Shaping a nanobody against a GNAT family N-acetyltransferase

The surface covered by the binder spanned several β-strands, an adjoining loop and a short helix of a GNAT family N-acetyltransferase from Oceanospirillales. The binder was a nanobody of 123 residues, and both chains are numbered sequentially as shown. All structures and changes in binding came from a structure prediction model, and none was measured in the laboratory.

Target sequence: MTLAQRPPFHEFLHLSDGVLALRHKCYLQGKAAMDRVPAYLFSIVHIASDQLIGEIDLRLEPTEYLQQYGGQMGYHIDTAYRGHRFAVRACLLLQEVAHTHGMTELWITCNPDNLASRRTCELIGATYVNKVKVPFASELYWRGDRFKCRYLWDLTQQHYMPA

Starting nanobody: QVQLQESGGGLVQAGGSLRLSCTASGRTFINIDIGWFRQAPGKEREFVATVNVYTGRTDYADSVKGRFTISRDNAKNTVYLQMNSLKPEDTAVYYCAANRWGYGDDEEVYDYWGQGTQVTVSS

Predicted starting complex, target first:
């Protein structure tokens, strides 16, 4: 097969909702030898304070491992900035990136006891699918994860901040 | 925080071998690639090798494949770079680095860096 090429990354210079902006941090090229897929990594900027408050990534290939266990989106919000639905805003801003790549859905996973992440999935309009057991032979198991709640985010429509 | 400490650098004759160590402390081994980079005088820092500390998967720069081997000892929180068949062009400061994103050959993703250890290969 002749398509060992990396997917074309795009520049996103104006990903913002007026409260947060996503600023390019890195194009993650993927590496088959490391079981990694291509991904965007963005810094999350809180505009009013001009502070970097976290990171968010979007993985571009929905491998079976990512669909079942790892998820296609991950984020971290610094502790001082939690409780403001900033994760919800950051996820919603990724819709433009996903749409640019022709993605019609994303799989998102979180640990069952991570109530904040599960609430974020609900608030962005993702649908709970099921809970799965993390395989013993996986990287996630050795991180300490035992189960994942799986959410499917339908991107054939635009999602907005809830009221 | 992750803190990284390199050791094992020094002077060696061409054709010789050297083993570098990188000992990690803090929040290590969870979803982290540990890698080696090097910087020769007047050149940009370049990727050498990486290992995922959980899966053991590795990758190497073309210039070192077959001569260098990266490995890990999780009990000691240590990653090793075995450097065989050393050449004068391997002379550089070698840096250990950690990246929590799992994408091993781009220095922009490495958030944590050691202080570096000098390797000098004489002809």
């Amino acid at each position: 097969m002749t398509l060992a090429q990396r997917p074309p990354f795009h520049e996103f210079l104006h990903l913002s909702d007026g409260v947060l902006a996503l600023r390019h941090k890195c194009y993650l090229q993927g590496k088959a030898a490391m079981d990694r897929v291509p991904a965007y990594l963005f810094s999350i900027v809180h505009i009013a304070s001009d502070q970097l408050i976290g990171e968010i990534d979007l993985r571009l290939e929905p491998t079976e491992y990512l669909q079942q266990y790892g998820g296609q989106m991950g984020y971290h919000i610094d502790t001082a900035y939690r409780g403001h639905r900033f994760a919800v805003r950051a996820c919603l801003l990724l819709q433009e990136v996903a749409h640019t790549h022709g993605m019609t859905e994303l799989w998102i996973t979180c640990n069952p006891d991570n109530l904040a992440s599960r609430r974020t999935c609900e608030l962005i309009g993702a649908t709970y699918v099921n809970k799965v057991k993390v395989p013993f032979a996986s990287e996630l198991y050795w991180r300490g994860d035992r189960f994942k709640c799986r959410y499917l985010w339908d991107l054939t429509q635009q999602h907005y901040m809830p009221a | 925080q992750v803190q990284l400490q390199e050791s094992g650098g020094g002077l060696v004759q061409a054709g010789g071998s050297l083993r570098l160590s990188c000992t990690a402390s803090g929040r290590t081994f969870i979803n982290i690639d540990i890698g080696w980079f090097r910087q020769a005088p007047g050149k940009e820092r370049e990727f050498v090798a990486t290992v995922n500390v959980y899966t053991g998967r590795t990758d190497y720069a073309d210039s070192v494949k077959g001569r260098f081997t990266i490995s890990r000892d999780n009990a000691k929180n240590t990653v090793y770079l075995q450097m065989n068949s050393l050449k004068p062009e391997d002379t550089a400061v070698y840096y250990c680095a950690a990246n929590r994103w799992g994408y091993g050959d781009d220095e922009e993703v490495y958030d944590y860096w050691g202080q570096g250890t000098q390797v000098t290969v004489s002809s």

Each design was made from the best one so far, the baseline, and compared with it. The model could not place the starting nanobody reliably on the target.

The first edit, Trp101→Lys in CDR3, gave a poorer predicted binder. It exchanged a large aromatic ring for a flexible, positively charged side chain. Neither version had a dependable position on the target, so no contact could explain the loss, and the baseline stayed.

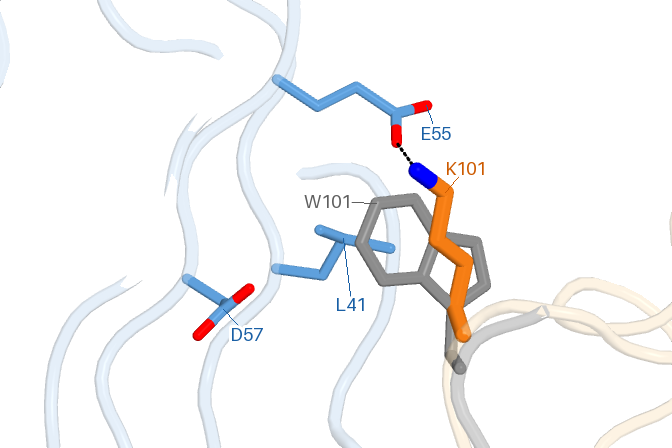
Trp101→Lys with target Leu41, Glu55 and Asp57; in close-ups the old side chain is gray, the new one orange and the target's residues blue. In every panel, a dashed line is a polar contact in that particular model; some don't hold up in repeat predictions, and the text doesn't count them.

Gly102→Glu, at the next position, also came out behind in the prediction. Replacing glycine adds bulk and restricts the backbone, which may not have suited CDR3, but the binding mode remained too uncertain to tell.

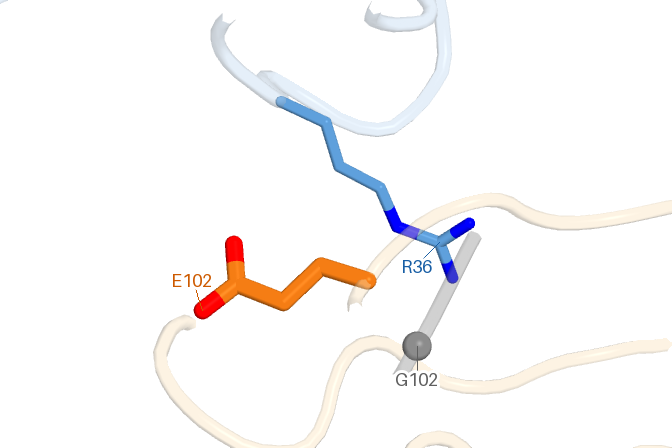
Gly102→Glu with target Arg36.

With Ile32→Lys in CDR1, the nanobody was far more likely to bind, by the model. It now took up a defined position, with Lys32 lying against Glu139 of the target helix and forming a salt bridge to it. This pairing, which isoleucine cannot make, probably helped to locate the binder, even though the lysine also came near the like charge of target Arg59. The design became the baseline.

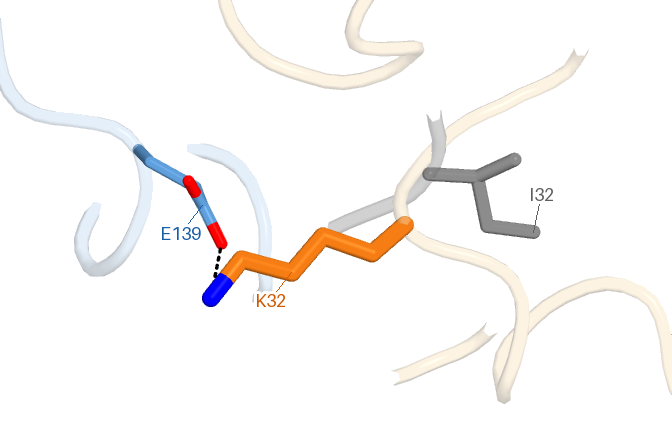
Ile32→Lys with target Glu139.

Asp33→Trp in CDR1, combined with Val109→Phe in CDR3, fell far behind in the prediction and left the placement uncertain. Asp33 had made no consistent contact with the target, while Val109 had only brushed target Cys26 and Leu28. The large rings may have crowded the interface or disturbed the nanobody's own loops, but their effects could not be separated.

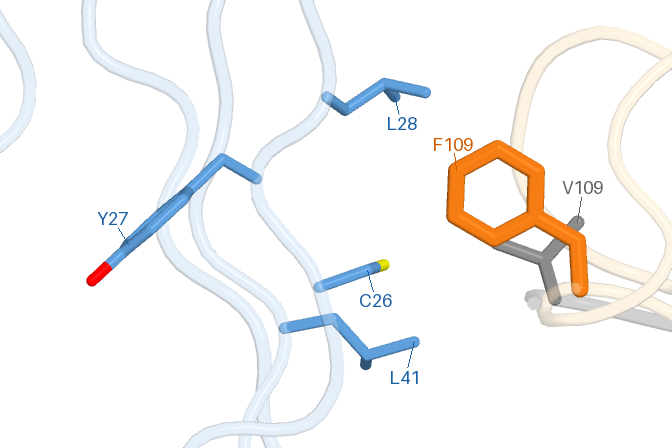
Val109→Phe with target Cys26, Tyr27, Leu28 and Leu41.

Asn52→Leu in CDR2 produced a much poorer predicted binder. Asn52 had hydrogen-bonded to target Glu139, and without it the model no longer settled on a complex. Leucine is similar in size but has no polar group, suggesting that the glutamate needed a hydrogen-bond donor here.

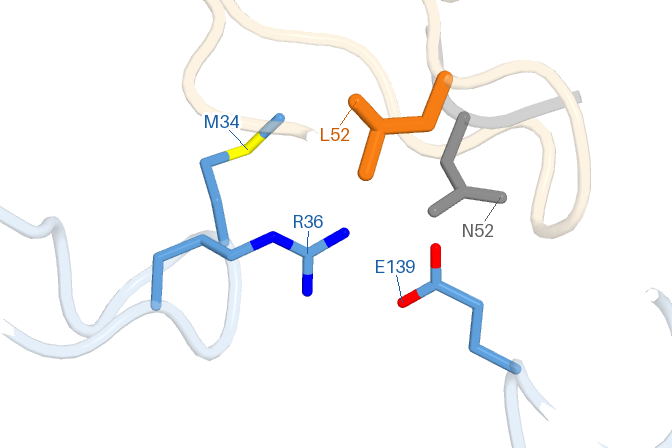
Asn52→Leu with target Met34, Arg36 and Glu139.

Lys32→Ile together with Thr55→Ile in CDR2 came out about level with the baseline in the prediction. Ile32 lost the salt bridge and only grazed target Arg36, Glu139 and Arg143, while Ile55 rested against Glu139 as the threonine had. Elsewhere, the binder's Gly102 gained a backbone hydrogen bond to target Arg36, and its Tyr103 met target Gly30. Neither edit was carried forward from this design.

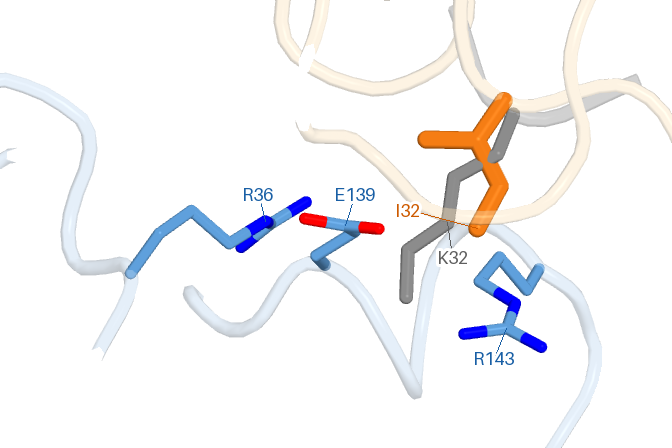
Lys32→Ile with target Arg36, Glu139 and Arg143.

Thr55→Ile alone was a better predicted binder and became the baseline. The contact was still with target Glu139, so the gain may have come from a larger nonpolar side chain fitting more closely along the glutamate's carbon chain. Since this design differed from the previous one only in keeping Lys32, the comparison also favored lysine over isoleucine there.

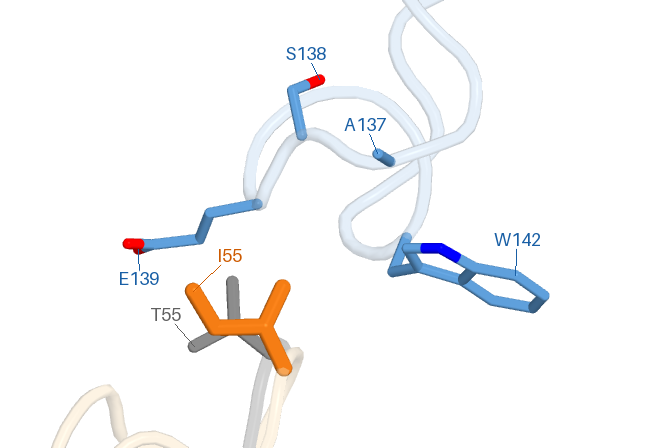
Thr55→Ile with target Ala137, Ser138, Glu139 and Trp142.

Arg57→Ile in CDR2 left the predicted likelihood of binding about the same. The arginine had lain against target Met34, hydrogen-bonded to its backbone and formed a salt bridge with target Asp35. Isoleucine kept only the packing against Met34, so the polar contacts were apparently dispensable, or were offset by a better nonpolar fit. Arg57 was retained.

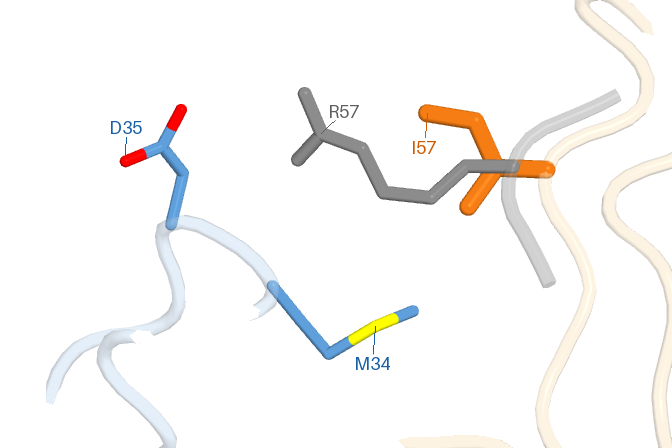
Arg57→Ile with target Met34 and Asp35.

The CDR2 pair Tyr54→Arg and Ile55→Leu made the nanobody much less likely to bind, by the model, and no reliable complex emerged. Tyr54 had rested on Glu139, Trp142 and Arg143 of the target helix, with Ile55 alongside on Glu139. Arginine removed the ring and could have repelled Arg143, although the different branching of leucine may also have mattered.

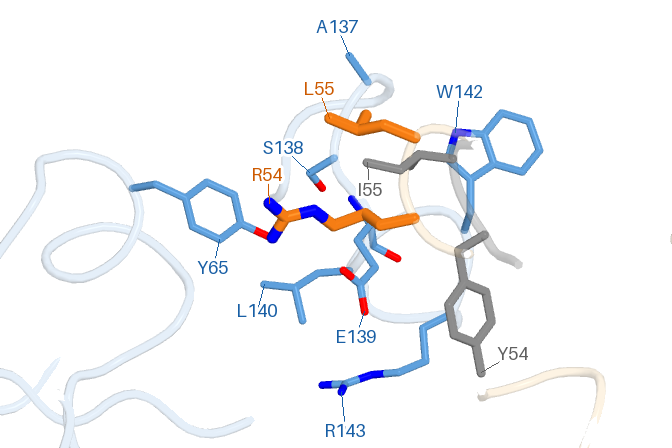
Tyr54→Arg and Ile55→Leu, laid onto the earlier design's pose, with target residues including Glu139, Trp142 and Arg143.

Tyr54→Phe was about as good a predicted binder as the baseline. Phenylalanine covered the same target residues, Glu139, Trp142 and Arg143, which suggested that the ring did the work and the hydroxyl added little. The baseline kept its tyrosine.

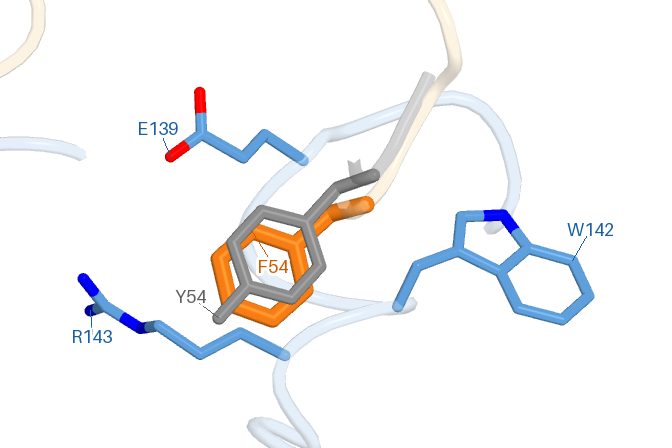
Tyr54→Phe with target Glu139, Trp142 and Arg143.

Thr58→Asn in CDR2 with Tyr103→Asp in CDR3 came out far behind in the prediction, without a well-defined placement. Thr58 had made only glancing contact with target Met34. Tyr103 had been more deeply involved, lying against target Leu28, Gln29 and Arg36 and hydrogen-bonding to the backbone of Val37. That made it the likelier source of the loss, though this design alone could not show it.

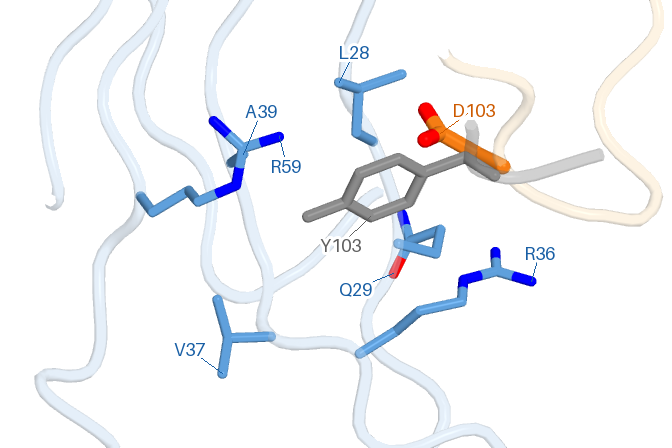
Tyr103→Asp, laid onto the earlier design's pose, with target residues including Leu28, Gln29, Arg36 and Val37.

Tyr103→Asp by itself was likewise a much poorer predicted binder that the model could not place. This edit was therefore enough for a large loss, and the effect of Asn58 remained unknown. Aspartate might have been expected to pair with target Arg36, but it was probably too short and too polar to replace a ring that reached both Leu28 and the Val37 backbone.

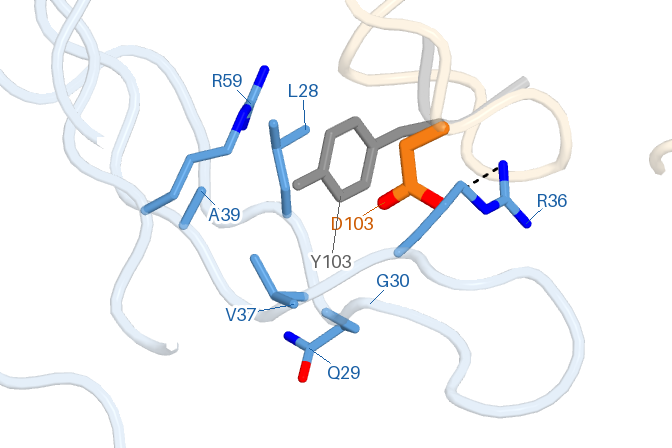
Tyr103→Asp with target residues including Leu28, Gly30, Arg36 and Val37.

When Tyr54→Gln was combined with Tyr103→Trp, the design was far less likely to bind, by the model. Its position became uncertain, leaving no new contacts to interpret. Glutamine took the ring away from the target helix, while tryptophan put a wider ring, with no hydroxyl, where tyrosine had reached target Val37. Either change could have been responsible.

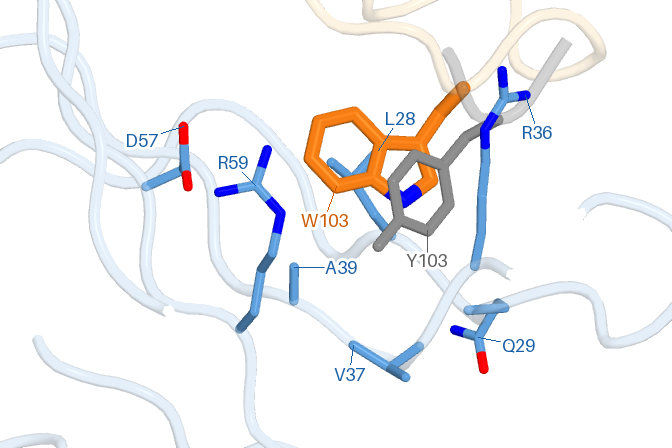
Tyr103→Trp with target residues including Leu28, Gln29, Arg36 and Val37.

Tyr54→Gln with Tyr103→Met also finished far behind in the prediction, again with no settled complex. Methionine is nonpolar and flexible, but offers neither a flat ring nor a hydroxyl. Because this design shared Gln54 with the previous one, neither showed how well its replacement for Tyr103 would have been tolerated alone.

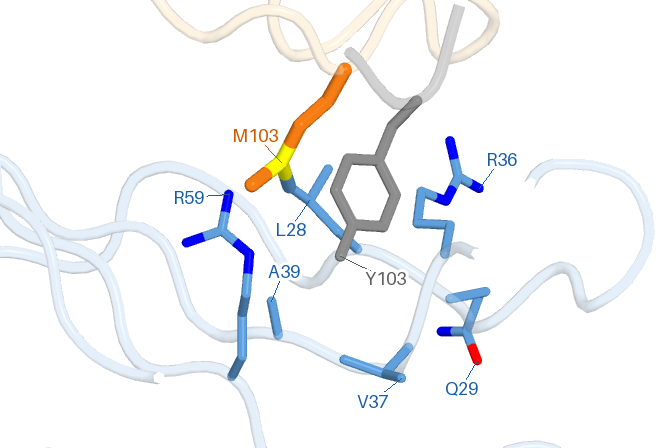
Tyr103→Met with target residues including Leu28, Gln29, Arg36 and Val37.

Lys32→Ile with Tyr103→Trp gave a far poorer predicted binder, although this time the complex could be examined. Ile32 again gave up the salt bridge to target Glu139. Trp103 lay against target Leu28 and Gly30, but lacked the tyrosine's contacts with Gln29, Arg36 and the Val37 backbone, and the binder's Asp105 lost its salt bridge to Arg36. A new backbone hydrogen bond from the binder's Gly102 to Arg36, and closer contact of its Val109 with Leu28, did not compensate. Ile32 with Ile55 had earlier only erased the gain from Ile55, so tryptophan probably added to this loss.

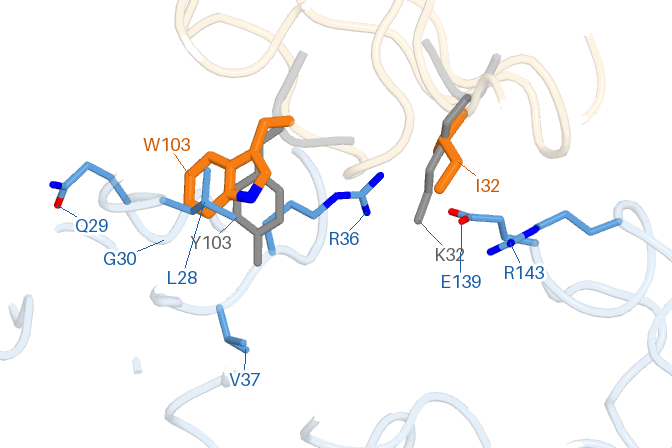
Tyr103→Trp and Lys32→Ile with target residues including Leu28, Gly30, Arg36, Val37 and Glu139.

Trp101→Lys and Asp106→Tyr, both in CDR3, came out ahead in the prediction and formed the new baseline. Trp101 had lain against target Leu41 and Glu55. Lysine kept the Leu41 contact while adding a salt bridge to Glu55 and a backbone hydrogen bond to target Arg59. Where Asp106 had only skimmed target Tyr27, Tyr106 spread over Cys26, Leu28 and Gln29 and hydrogen-bonded to the Gln29 backbone.

The rest of the interface adjusted as well. The binder's Glu108 gained a backbone hydrogen bond to target Lys25 and contact with Cys26, and its Val109 settled against Leu28. Its Tyr103 lost contact with target Gln29, and its Lys32 was no longer close to target Arg59. Both edits made chemical sense, but neither could be credited alone. Lys101 had been unfavorable in the starting nanobody, so it may have depended on the intervening edits or on Tyr106, or simply been outweighed by the tyrosine's benefit.

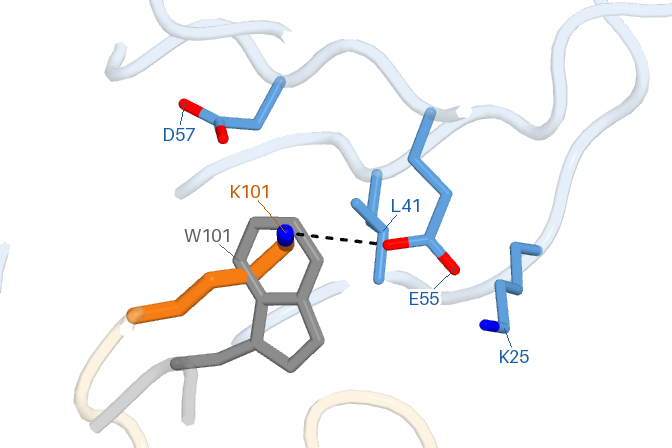
Trp101→Lys with target Lys25, Leu41, Glu55 and Asp57.

Tyr103→Asn left the nanobody much less likely to bind, by the model. Asparagine still touched target Arg36 but lost Leu28 and the hydrogen bond to Val37. The binder shifted, breaking the salt bridge between its Lys101 and target Glu55 and bringing its Lys32 near the like charge of target Arg143. Since neutral asparagine fared badly as aspartate had, the missing ring and reach seemed a better explanation than charge.

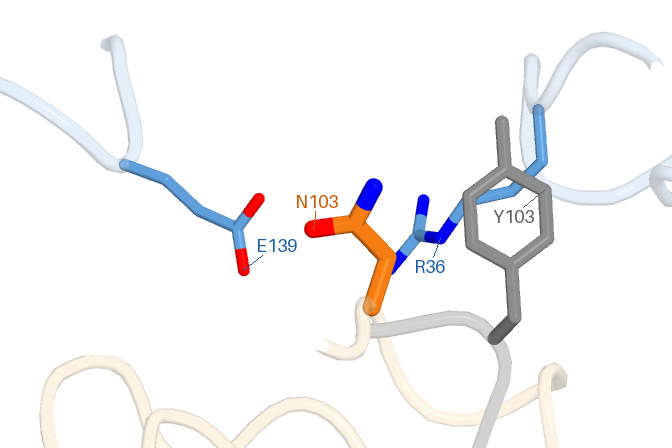
Tyr103→Asn, with the old binder laid onto the new pose, and target Arg36 and Glu139.

Phe29→Val in CDR1 was a much poorer predicted binder, with no dependable placement. Phe29 had made only faint contact with target Arg143, too little to explain the result. Its ring may instead have supported the shape of CDR1, as aromatic residues at this position often do in nanobodies.

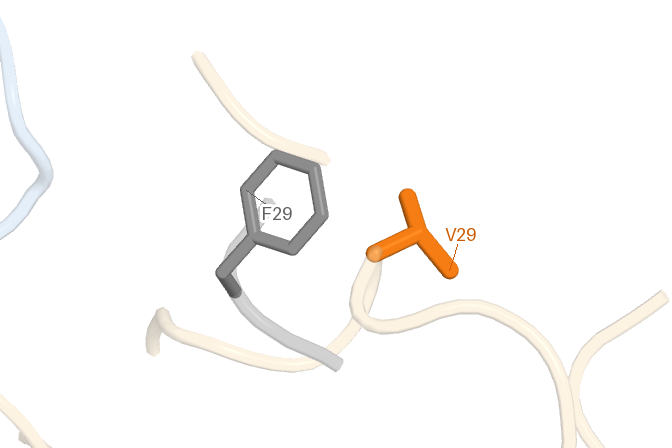
Phe29→Val, laid onto the earlier design's pose, with no target residue close enough to be drawn.

The best design overall carried Ile32→Lys, Thr55→Ile, Trp101→Lys and Asp106→Tyr. It was a far better predicted binder than the starting nanobody, although the model was only moderately confident of its interface.

Final nanobody: QVQLQESGGGLVQAGGSLRLSCTASGRTFINKDIGWFRQAPGKEREFVATVNVYIGRTDYADSVKGRFTISRDNAKNTVYLQMNSLKPEDTAVYYCAANRKGYGDYEEVYDYWGQGTQVTVSS

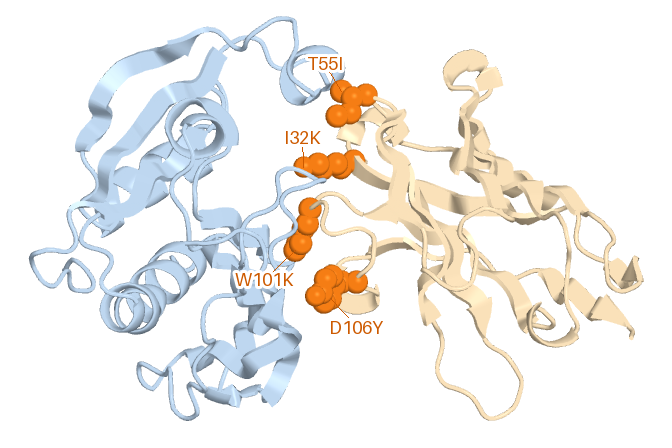
The whole final complex, with the target in pale blue, the binder in pale orange and the side chains that differ from the start as orange spheres.

At the target helix, the predictions favored surrounding Glu139 with complementary binder side chains: a positive lysine at 32, a hydrogen-bonding asparagine at 52 and a nonpolar isoleucine at 55. An aromatic ring at binder position 54 covered target Trp142 and Arg143, with tyrosine and phenylalanine serving about equally. Binder position 57, beside target Met34, accepted either arginine or isoleucine.

On the target's strands and loop, the predictions favored tyrosine at binder position 103, against Leu28 and Arg36 and bonded to the Val37 backbone, and every design that replaced it fell far behind. They also favored, as a pair, lysine at 101 facing target Glu55 and tyrosine at 106 over target Cys26, Leu28 and Gln29. The changes to avoid, by the model, were short polar residues at 103, leucine at 52 and valine in place of the binder's Phe29. Removing the ring at 54 and adding large rings at 33 and 109 were also disfavored, though these edits were tested only in combinations.